A binder for this site on S-adenosylmethionine decarboxylase proenzyme, from an unclassified Fusobacterium, faces a chemical problem: covering a sheet where greasy side chains lie among histidines and charged groups, which are costly to strip of water.

Target: MEYEFCGTHLIAEGYFLNYDDLNNINLFLELLNKGIHKANVTNCGTLIKKFEPTGITIVILLSESHISIHTYPEKQALFLDIFTCGAKNPKIIFNEIKNYFSKKEKKGAKFDIKIFKRGKKN

Starting minibinder, 63 residues with two helices facing the sheet: QMSAANRARLVAIFSSDIDYLLERIDENEAEAADGDDDEINRTNGMYRPSIDFARWLIEEATA

The two are predicted to dock like this:
């Protein structure tokens, strides 16, 4: 097996998040683009899908990697998957999402994360 | 909105994600003694939705 993409992978789940924010495409684009800029990565293309009755998916192509976010407003939850190549740090992007919701939800947005390195053959 | 070339790149990236995460699940399950490892189960429980989303996204990118 060969790993074609080297970098850092972050998977996160968020809970107890505001229903209206989880349906707000422009909010997520603002937060993600801010994180992308801070992480010094490049948005090469964006795919957006809005679901009925609620929920959104945003996928952003980053050169040789990606961001994807899926929201479930009816469960007050989101799922976030960020892969950044090389020495780029996906936690910078995650922190824009986490910080927004943590300030908004005083009692407590909760995030579970896993961060791991990828791309080593052997 | 997204070019055919960029859609193909997303397919390659998400296919790599799926392969990588499935391998991690297999390794974690092989290391679990008698299937009684709550940390392994929690970790795999985070990987499986990412695999499902990646599969769905590949279908969307190739539709």
């Amino acid at each position: 097996m060969e790993y074609e993409f080297c970098g850092t992978h972050l998977i996160a789940e968020g809970y107890f998040l505001n229903y209206d924010d989880l349906n707000n495409i422009n909010l997520f684009l603002e937060l993600l683009n801010k994180g992308i800029h801070k992480a010094n990565v490049t948005n090469c293309g964006t795919l957006i899908k809005k679901f009925e009755p609620t929920g959104i998916t945003i996928v952003i192509l980053l050169s040789e990697s990606h961001i994807s976010i899926h929201t479930y407003p009816e469960k007050q939850a989101l799922f976030l998957d960020i892969f950044t190549c090389g020495a780029k740090n996906p936690k910078i992007i995650f922190n824009e999402i986490k910080n927004y919701f943590s300030k908004k939800e005083k009692k407590g947005a909760k995030f579970d994360i896993k961060i791991f390195k990828r791309g080593k053959k052997n | 909105q997204m070019s055919a070339a960029n859609r193909a790149r997303l397919v390659a990236i998400f296919s790599s994600d799926i392969d990588y995460l499935l391998e991690r699940i297999d390794e974690n399950e092989a290391e679990a003694a008698d299937g009684d490892d709550d940390e392994i189960n929690r970790t795999n429980g985070m990987y499986r939705p990412s695999i499902d989303f990646a599969r769905w996204l590949i279908e969307e990118a190739t539709a």

All structures and binding outcomes here are computed rather than measured.

## Mutant 1: A54Y

Q: Binder Ala54, in helix 2, makes no steady target contact. Does A54Y strengthen or weaken the predicted complex?

A: Neither, so the starting design remains the current lead. Tyrosine packs against target His66 and Asp81 and hydrogen-bonds to Asp81, for no net benefit.

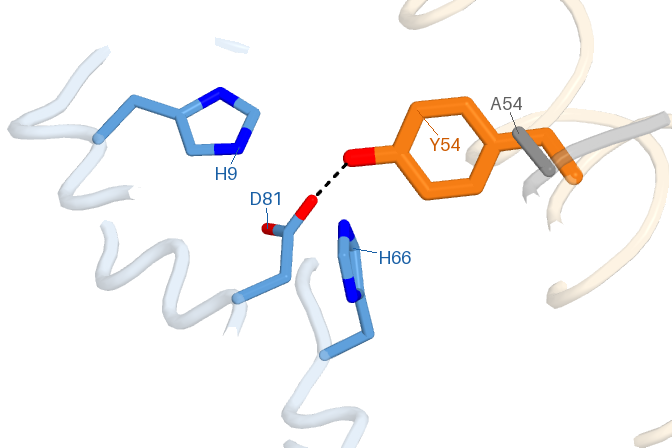
A54Y, old side chain gray and new orange, with target His9, His66 and Asp81 in blue. Here and below, any dashes link polar atoms that lie close in one sampled model; the text counts only contacts that most of the models share.

## Mutant 2: G45P

Q: Gly45, in helix 2, only grazes target Glu13. Does G45P compromise predicted recognition?

A: Yes, severely. Proline also grazes Glu13, but distant binder residues Met2, Arg9 and Ile13 lose some packing. Lacking a backbone NH, proline probably distorts the helix.

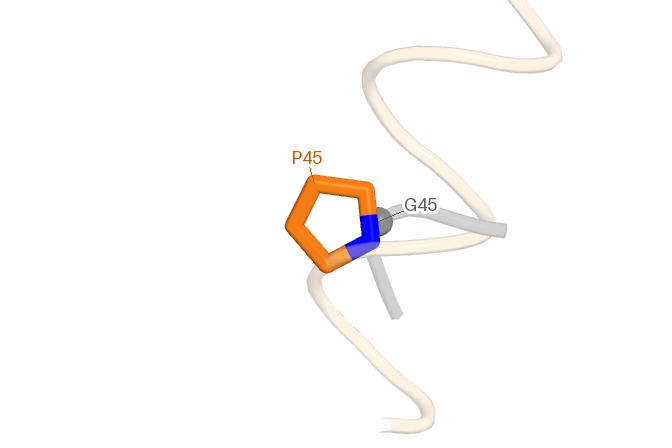
G45P, with no target residue near enough to draw.

## Mutant 3: F14L

Q: Phe14, in helix 1, rests on target Val59 and His66. What happens to predicted binding with F14L?

A: It improves, and this becomes the current lead. Leucine keeps only the His66 contact; the smaller side chain may let the helix settle more comfortably.

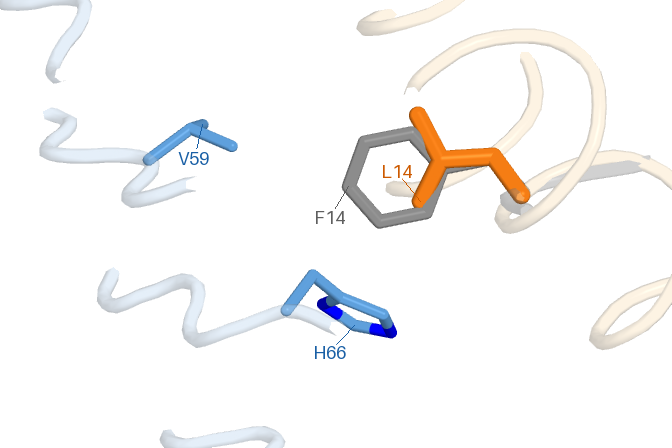
F14L beside target Val59 and His66.

## Mutant 4: S16W, T43W, S50W

Q: Binder Ser16, Thr43 and Ser50 hydrogen-bond to target Arg118, Lys114 and Asp81, respectively. With S16W, T43W and S50W, would you expect a stronger or weaker binder?

A: Far weaker in the prediction, with no reliable placement on the target. Three bulky rings plausibly crowd the interface, though none can be blamed individually.

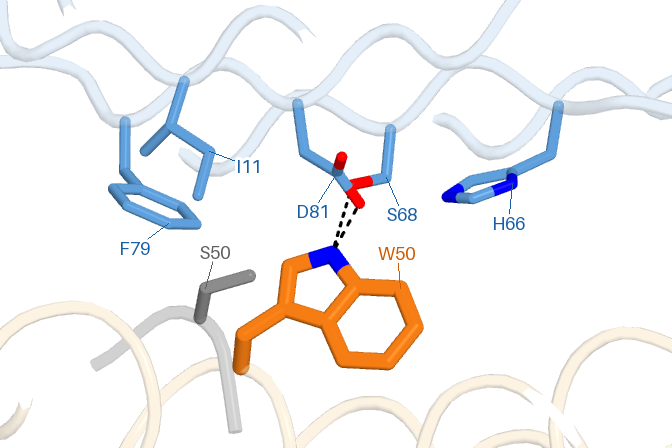
S50W among target Ile11, His66, Ser68, Phe79 and Asp81.

## Mutant 5: L10Y

Q: Leu10, in helix 1, lies against target Val59 and Leu61. Does L10Y strengthen or weaken the modelled complex?

A: It weakens it greatly. Tyrosine keeps both contacts, but binder Leu14 loses target His66. The ring may be too bulky, and its hydroxyl poorly suited to this greasy patch.

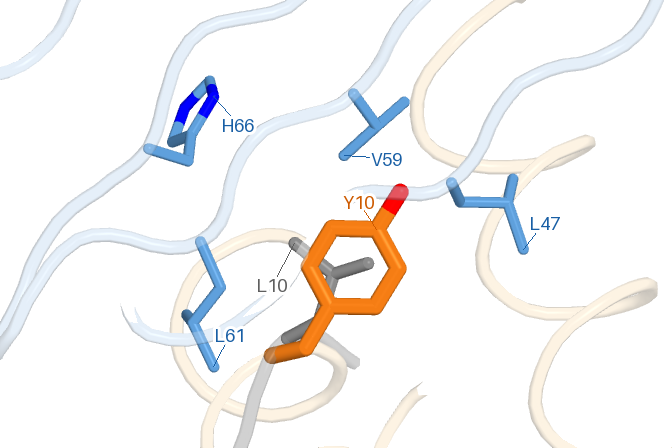
L10Y near target Leu47, Val59, Leu61 and His66.

## Mutant 6: E60Q

Q: Glu60, in helix 2, forms a salt bridge with target Lys49. Does E60Q compromise predicted recognition?

A: No, it is essentially unaffected. Neutral glutamine only brushes Lys49, suggesting the bridge contributes little, perhaps because water competes for both charges.

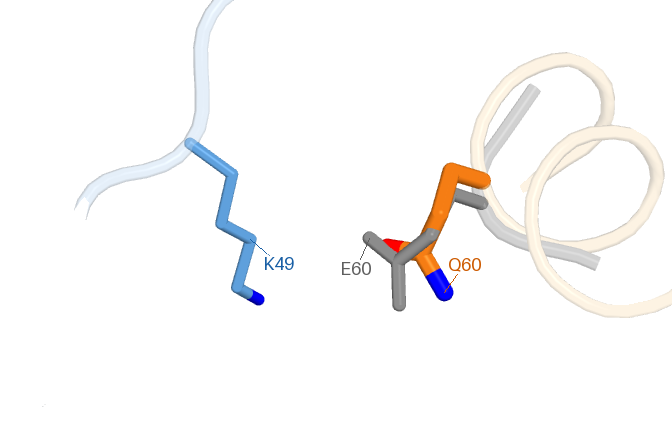
E60Q beside target Lys49.

## Mutant 7: N6Q

Q: Asn6, in helix 1, hydrogen-bonds to the target's Cys44 backbone and touches its Leu61. What happens to computed binding with N6Q?

A: Nothing really. The longer amide keeps both interactions, so either length seems to serve.

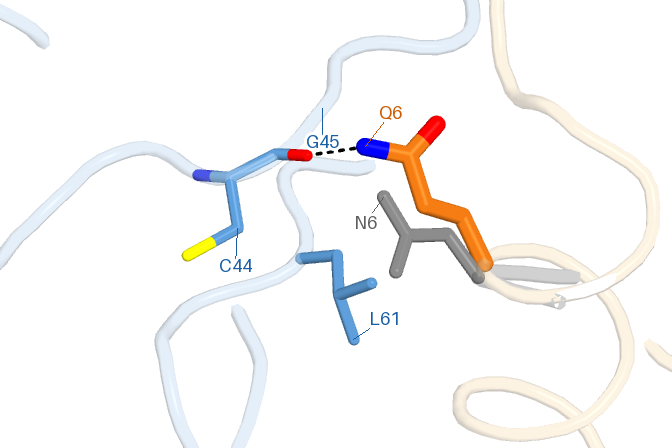
N6Q near target Cys44, Gly45 and Leu61.

## Mutant 8: L10F

Q: Return to binder Leu10, on target Val59 and Leu61. Would L10F give a stronger or weaker predicted binder?

A: Weaker. Both contacts persist, while binder Met2 loses target Thr46. Two aromatics have now cost something here, implicating ring shape, with tyrosine's hydroxyl perhaps an extra penalty.

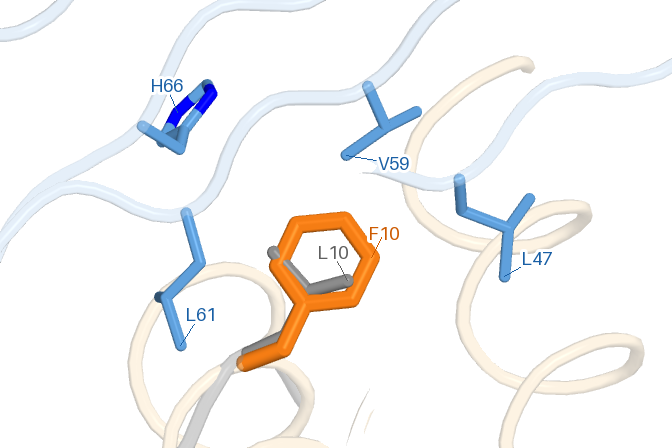
L10F near target Leu47, Val59, Leu61 and His66.

## Mutant 9: S50A

Q: Ser50, in helix 2, touches target Phe79 and hydrogen-bonds to target Asp81. Does S50A strengthen or weaken the predicted complex?

A: Neither. Alanine gives up the hydrogen bond and nestles against target Ile11 and Phe79, which may compensate.

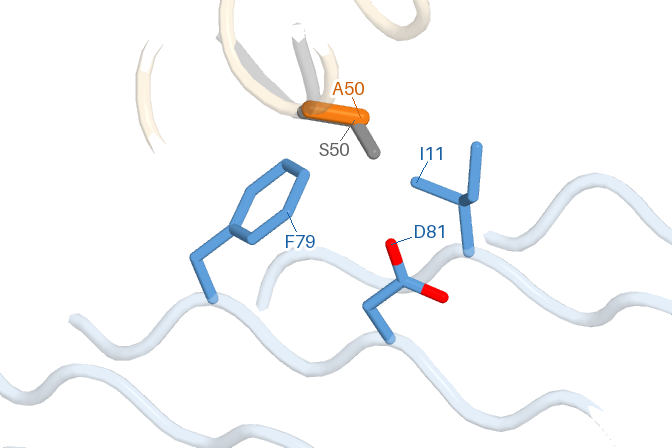
S50A with target Ile11, Phe79 and Asp81.

## Mutant 10: Y20E, F53L, W56F

Q: Binder Tyr20 contacts target Phe116, Lys117 and Arg118. In helix 2, Phe53 meets target His70, Tyr72 and Phe79, while Trp56 meets target Lys49, Phe51 and Thr57. Do Y20E, F53L and W56F compromise predicted recognition?

A: No, it improves, and all three join the current lead. Glu20 keeps Arg118, while binder Arg24 takes over Phe116 and the Lys117 backbone. Leu53 lies on target Ser68, Ile69 and His70, and Phe56 retains Phe51 and Thr57. Smaller side chains may fit the sheet better, but credit cannot be divided.

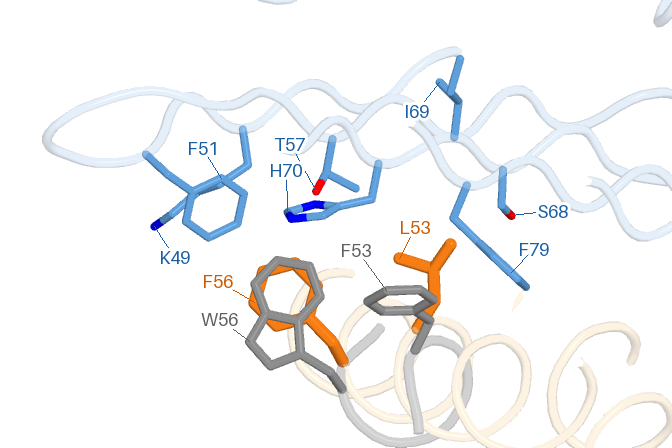
F53L and W56F near target Phe51, Thr57, Ser68, Ile69 and His70.

## Mutant 11: N6Q, L10F, L21M

Q: Binder Asn6 and Leu10 share target Leu61, while binder Leu21 covers target Ile11 and Phe116. What happens to predicted binding with N6Q, L10F and L21M?

A: It gets much weaker, and the binder's position becomes uncertain. L10F is a suspect, having hurt alone, but the other substitutions may contribute.

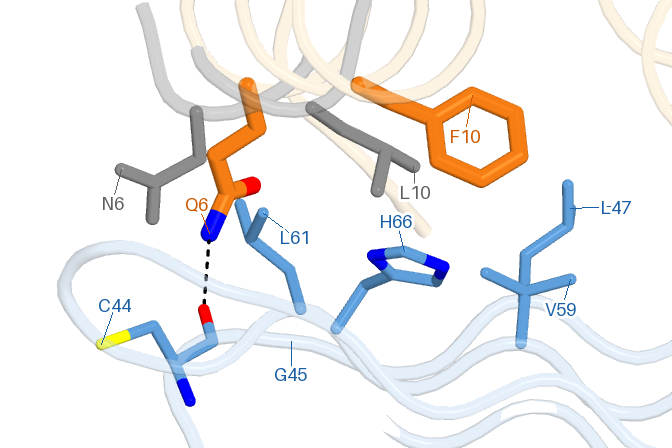
L10F and N6Q near target Cys44, Val59 and Leu61.

## Mutant 12: I13E

Q: Ile13, in helix 1, leans on target Glu64, Ser65 and His66. Would I13E make a stronger or weaker modelled binder?

A: Neither; it is comparable. Glutamate touches and hydrogen-bonds to His66, possibly offsetting the lost packing.

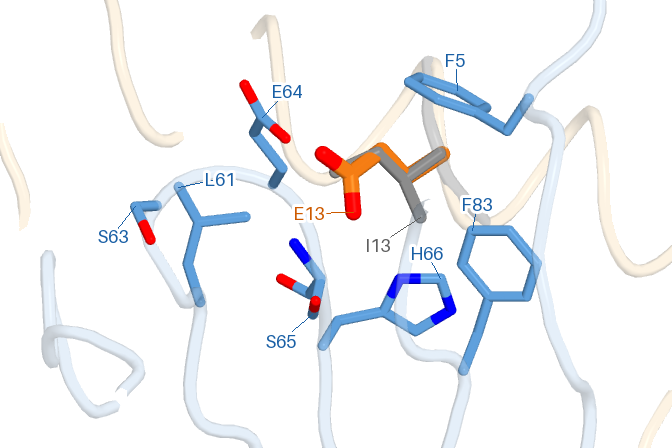
I13E beside target Glu64, Ser65 and His66.

## Mutant 13: E39S, Y47F, L53K

Q: In helix 2, Glu39 pairs with target Lys114, Tyr47 covers target Ile11 and Phe116, and Leu53 spans target Ser68 to His70. Do E39S, Y47F and L53K strengthen or weaken the predicted complex?

A: Neither. Ser39 loses its bridge, Phe47 keeps its partners, and Lys53 adds a hydrogen bond to Ser68 and a salt bridge to target Asp81. Gains and losses may cancel.

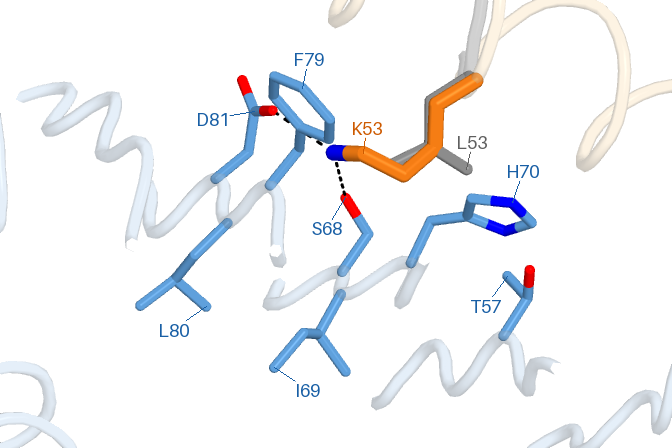
L53K among target Ser68, His70, Phe79 and Asp81.

## Mutant 14: M2Q, D17L, R24F

Q: The binder's loop residue Met2 lies along target Gly45 to Leu47. In helix 1, Asp17 bonds with target His66 and Arg118, and Arg24 meets target Phe116 and Lys117. Do M2Q, D17L and R24F compromise predicted recognition?

A: Yes, badly, and no dependable bound arrangement emerges. Removing Asp17's hydrogen bond and salt bridge is a plausible cause, though untested alone.

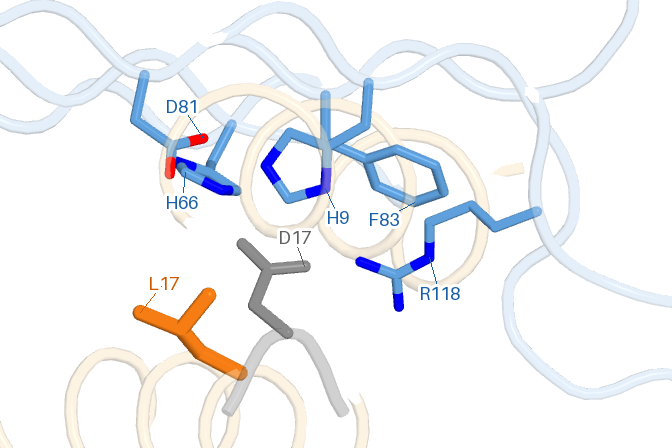
D17L laid onto the earlier design's pose, near target His9, His66, Asp81 and Arg118.

## Mutant 15: I13F

Q: Binder Ile13 still sits on target Glu64 to His66. What happens to computed binding with I13F?

A: It gets weaker. The ring additionally reaches target Phe5 and Leu61, but binder Leu14 loses His66. Since glutamate causes the same loss harmlessly, bulk seems the likelier explanation.

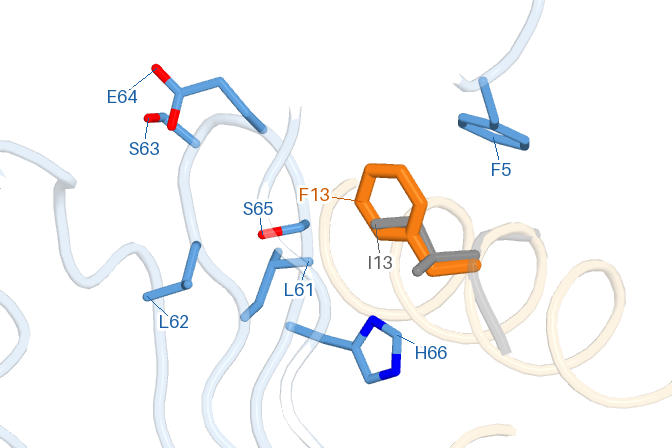
I13F among target Phe5, Leu61, Glu64, Ser65 and His66.

## Mutant 16: A54Y

Q: Binder Ala54 still has no steady target contact. On the current lead, would A54Y give a stronger or weaker predicted binder?

A: Far weaker. Tyrosine hydrogen-bonds to target His9 and Asp81, but binder Ser50 and Leu53 lose target Phe79 and Ser68, respectively. The remodelled interface may no longer have room for a once-tolerated ring.

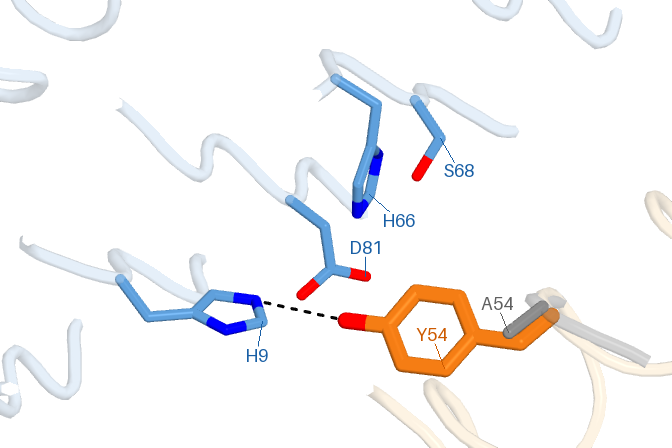
A54Y with target His9, His66, Ser68 and Asp81.

## Mutant 17: M46L

Q: Met46, in helix 2, straddles two target strands, Ile11 to Glu13 and Asp112 to Lys114. Does M46L strengthen or weaken the modelled complex?

A: It strengthens it, and joins the current lead. Leucine drops target Ala12 and Glu13, while binder Arg42 gains a hydrogen bond to the target's Ile113 backbone. Being less flexible, leucine may cost less to fix in place.

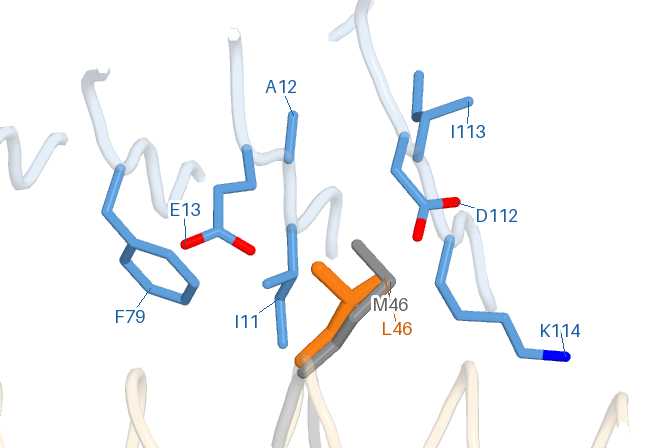
M46L between target Ile11 to Glu13 and Asp112 to Lys114.

## Mutant 18: Y47F

Q: Tyr47, in helix 2, contacts target Ile11, Lys114 and Phe116. Does Y47F compromise predicted recognition?

A: No, it is about the same, and tyrosine stays. Phenylalanine keeps those partners, suggesting the hydroxyl is dispensable.

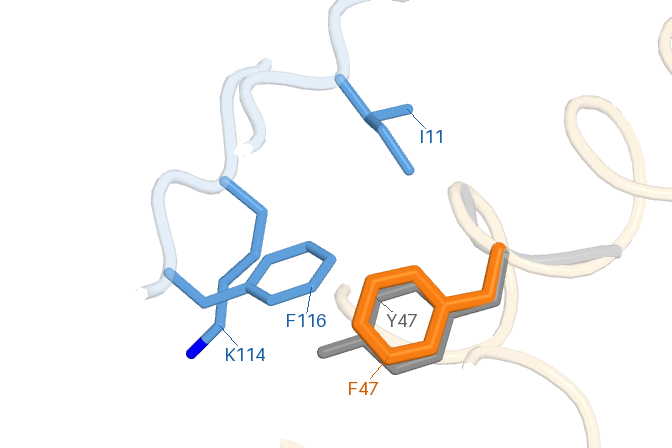
Y47F with target Ile11, Lys114 and Phe116.

## What this target wants

The best design carries F14L, Y20E, M46L, F53L and W56F, and is predicted to bind far better than the start.

Final sequence: QMSAANRARLVAILSSDIDELLERIDENEAEAADGDDDEINRTNGLYRPSIDLARFLIEEATA

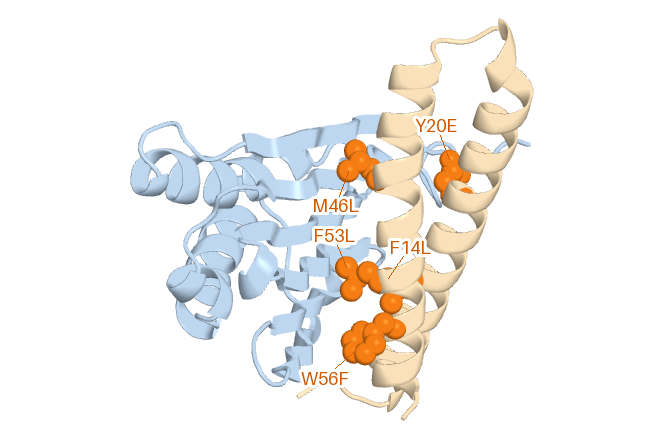
The final complex, target pale blue and binder pale orange, with substituted side chains as orange spheres.

The predictions favor moderately sized hydrophobic side chains against the sheet: binder Leu10 on target Val59 and Leu61, Leu14 on target His66, and Leu46 between target Ile11 and Ile113. Binder Glu20, Leu53 and Phe56 are favored as a set. The best design also retains Asp17's polar bonds to target His66 and Arg118, and a ring at binder position 47 against target Phe116, though neither is shown to be essential.

Binder positions 6, 50 and 60 tolerate conservative substitutions. The predictions argue against aromatics at 10 and 13, tyrosine at 54 in the remodelled interface, proline at 45, and several tryptophans replacing small polar residues at once. Here, fit appears to matter more than added contacts.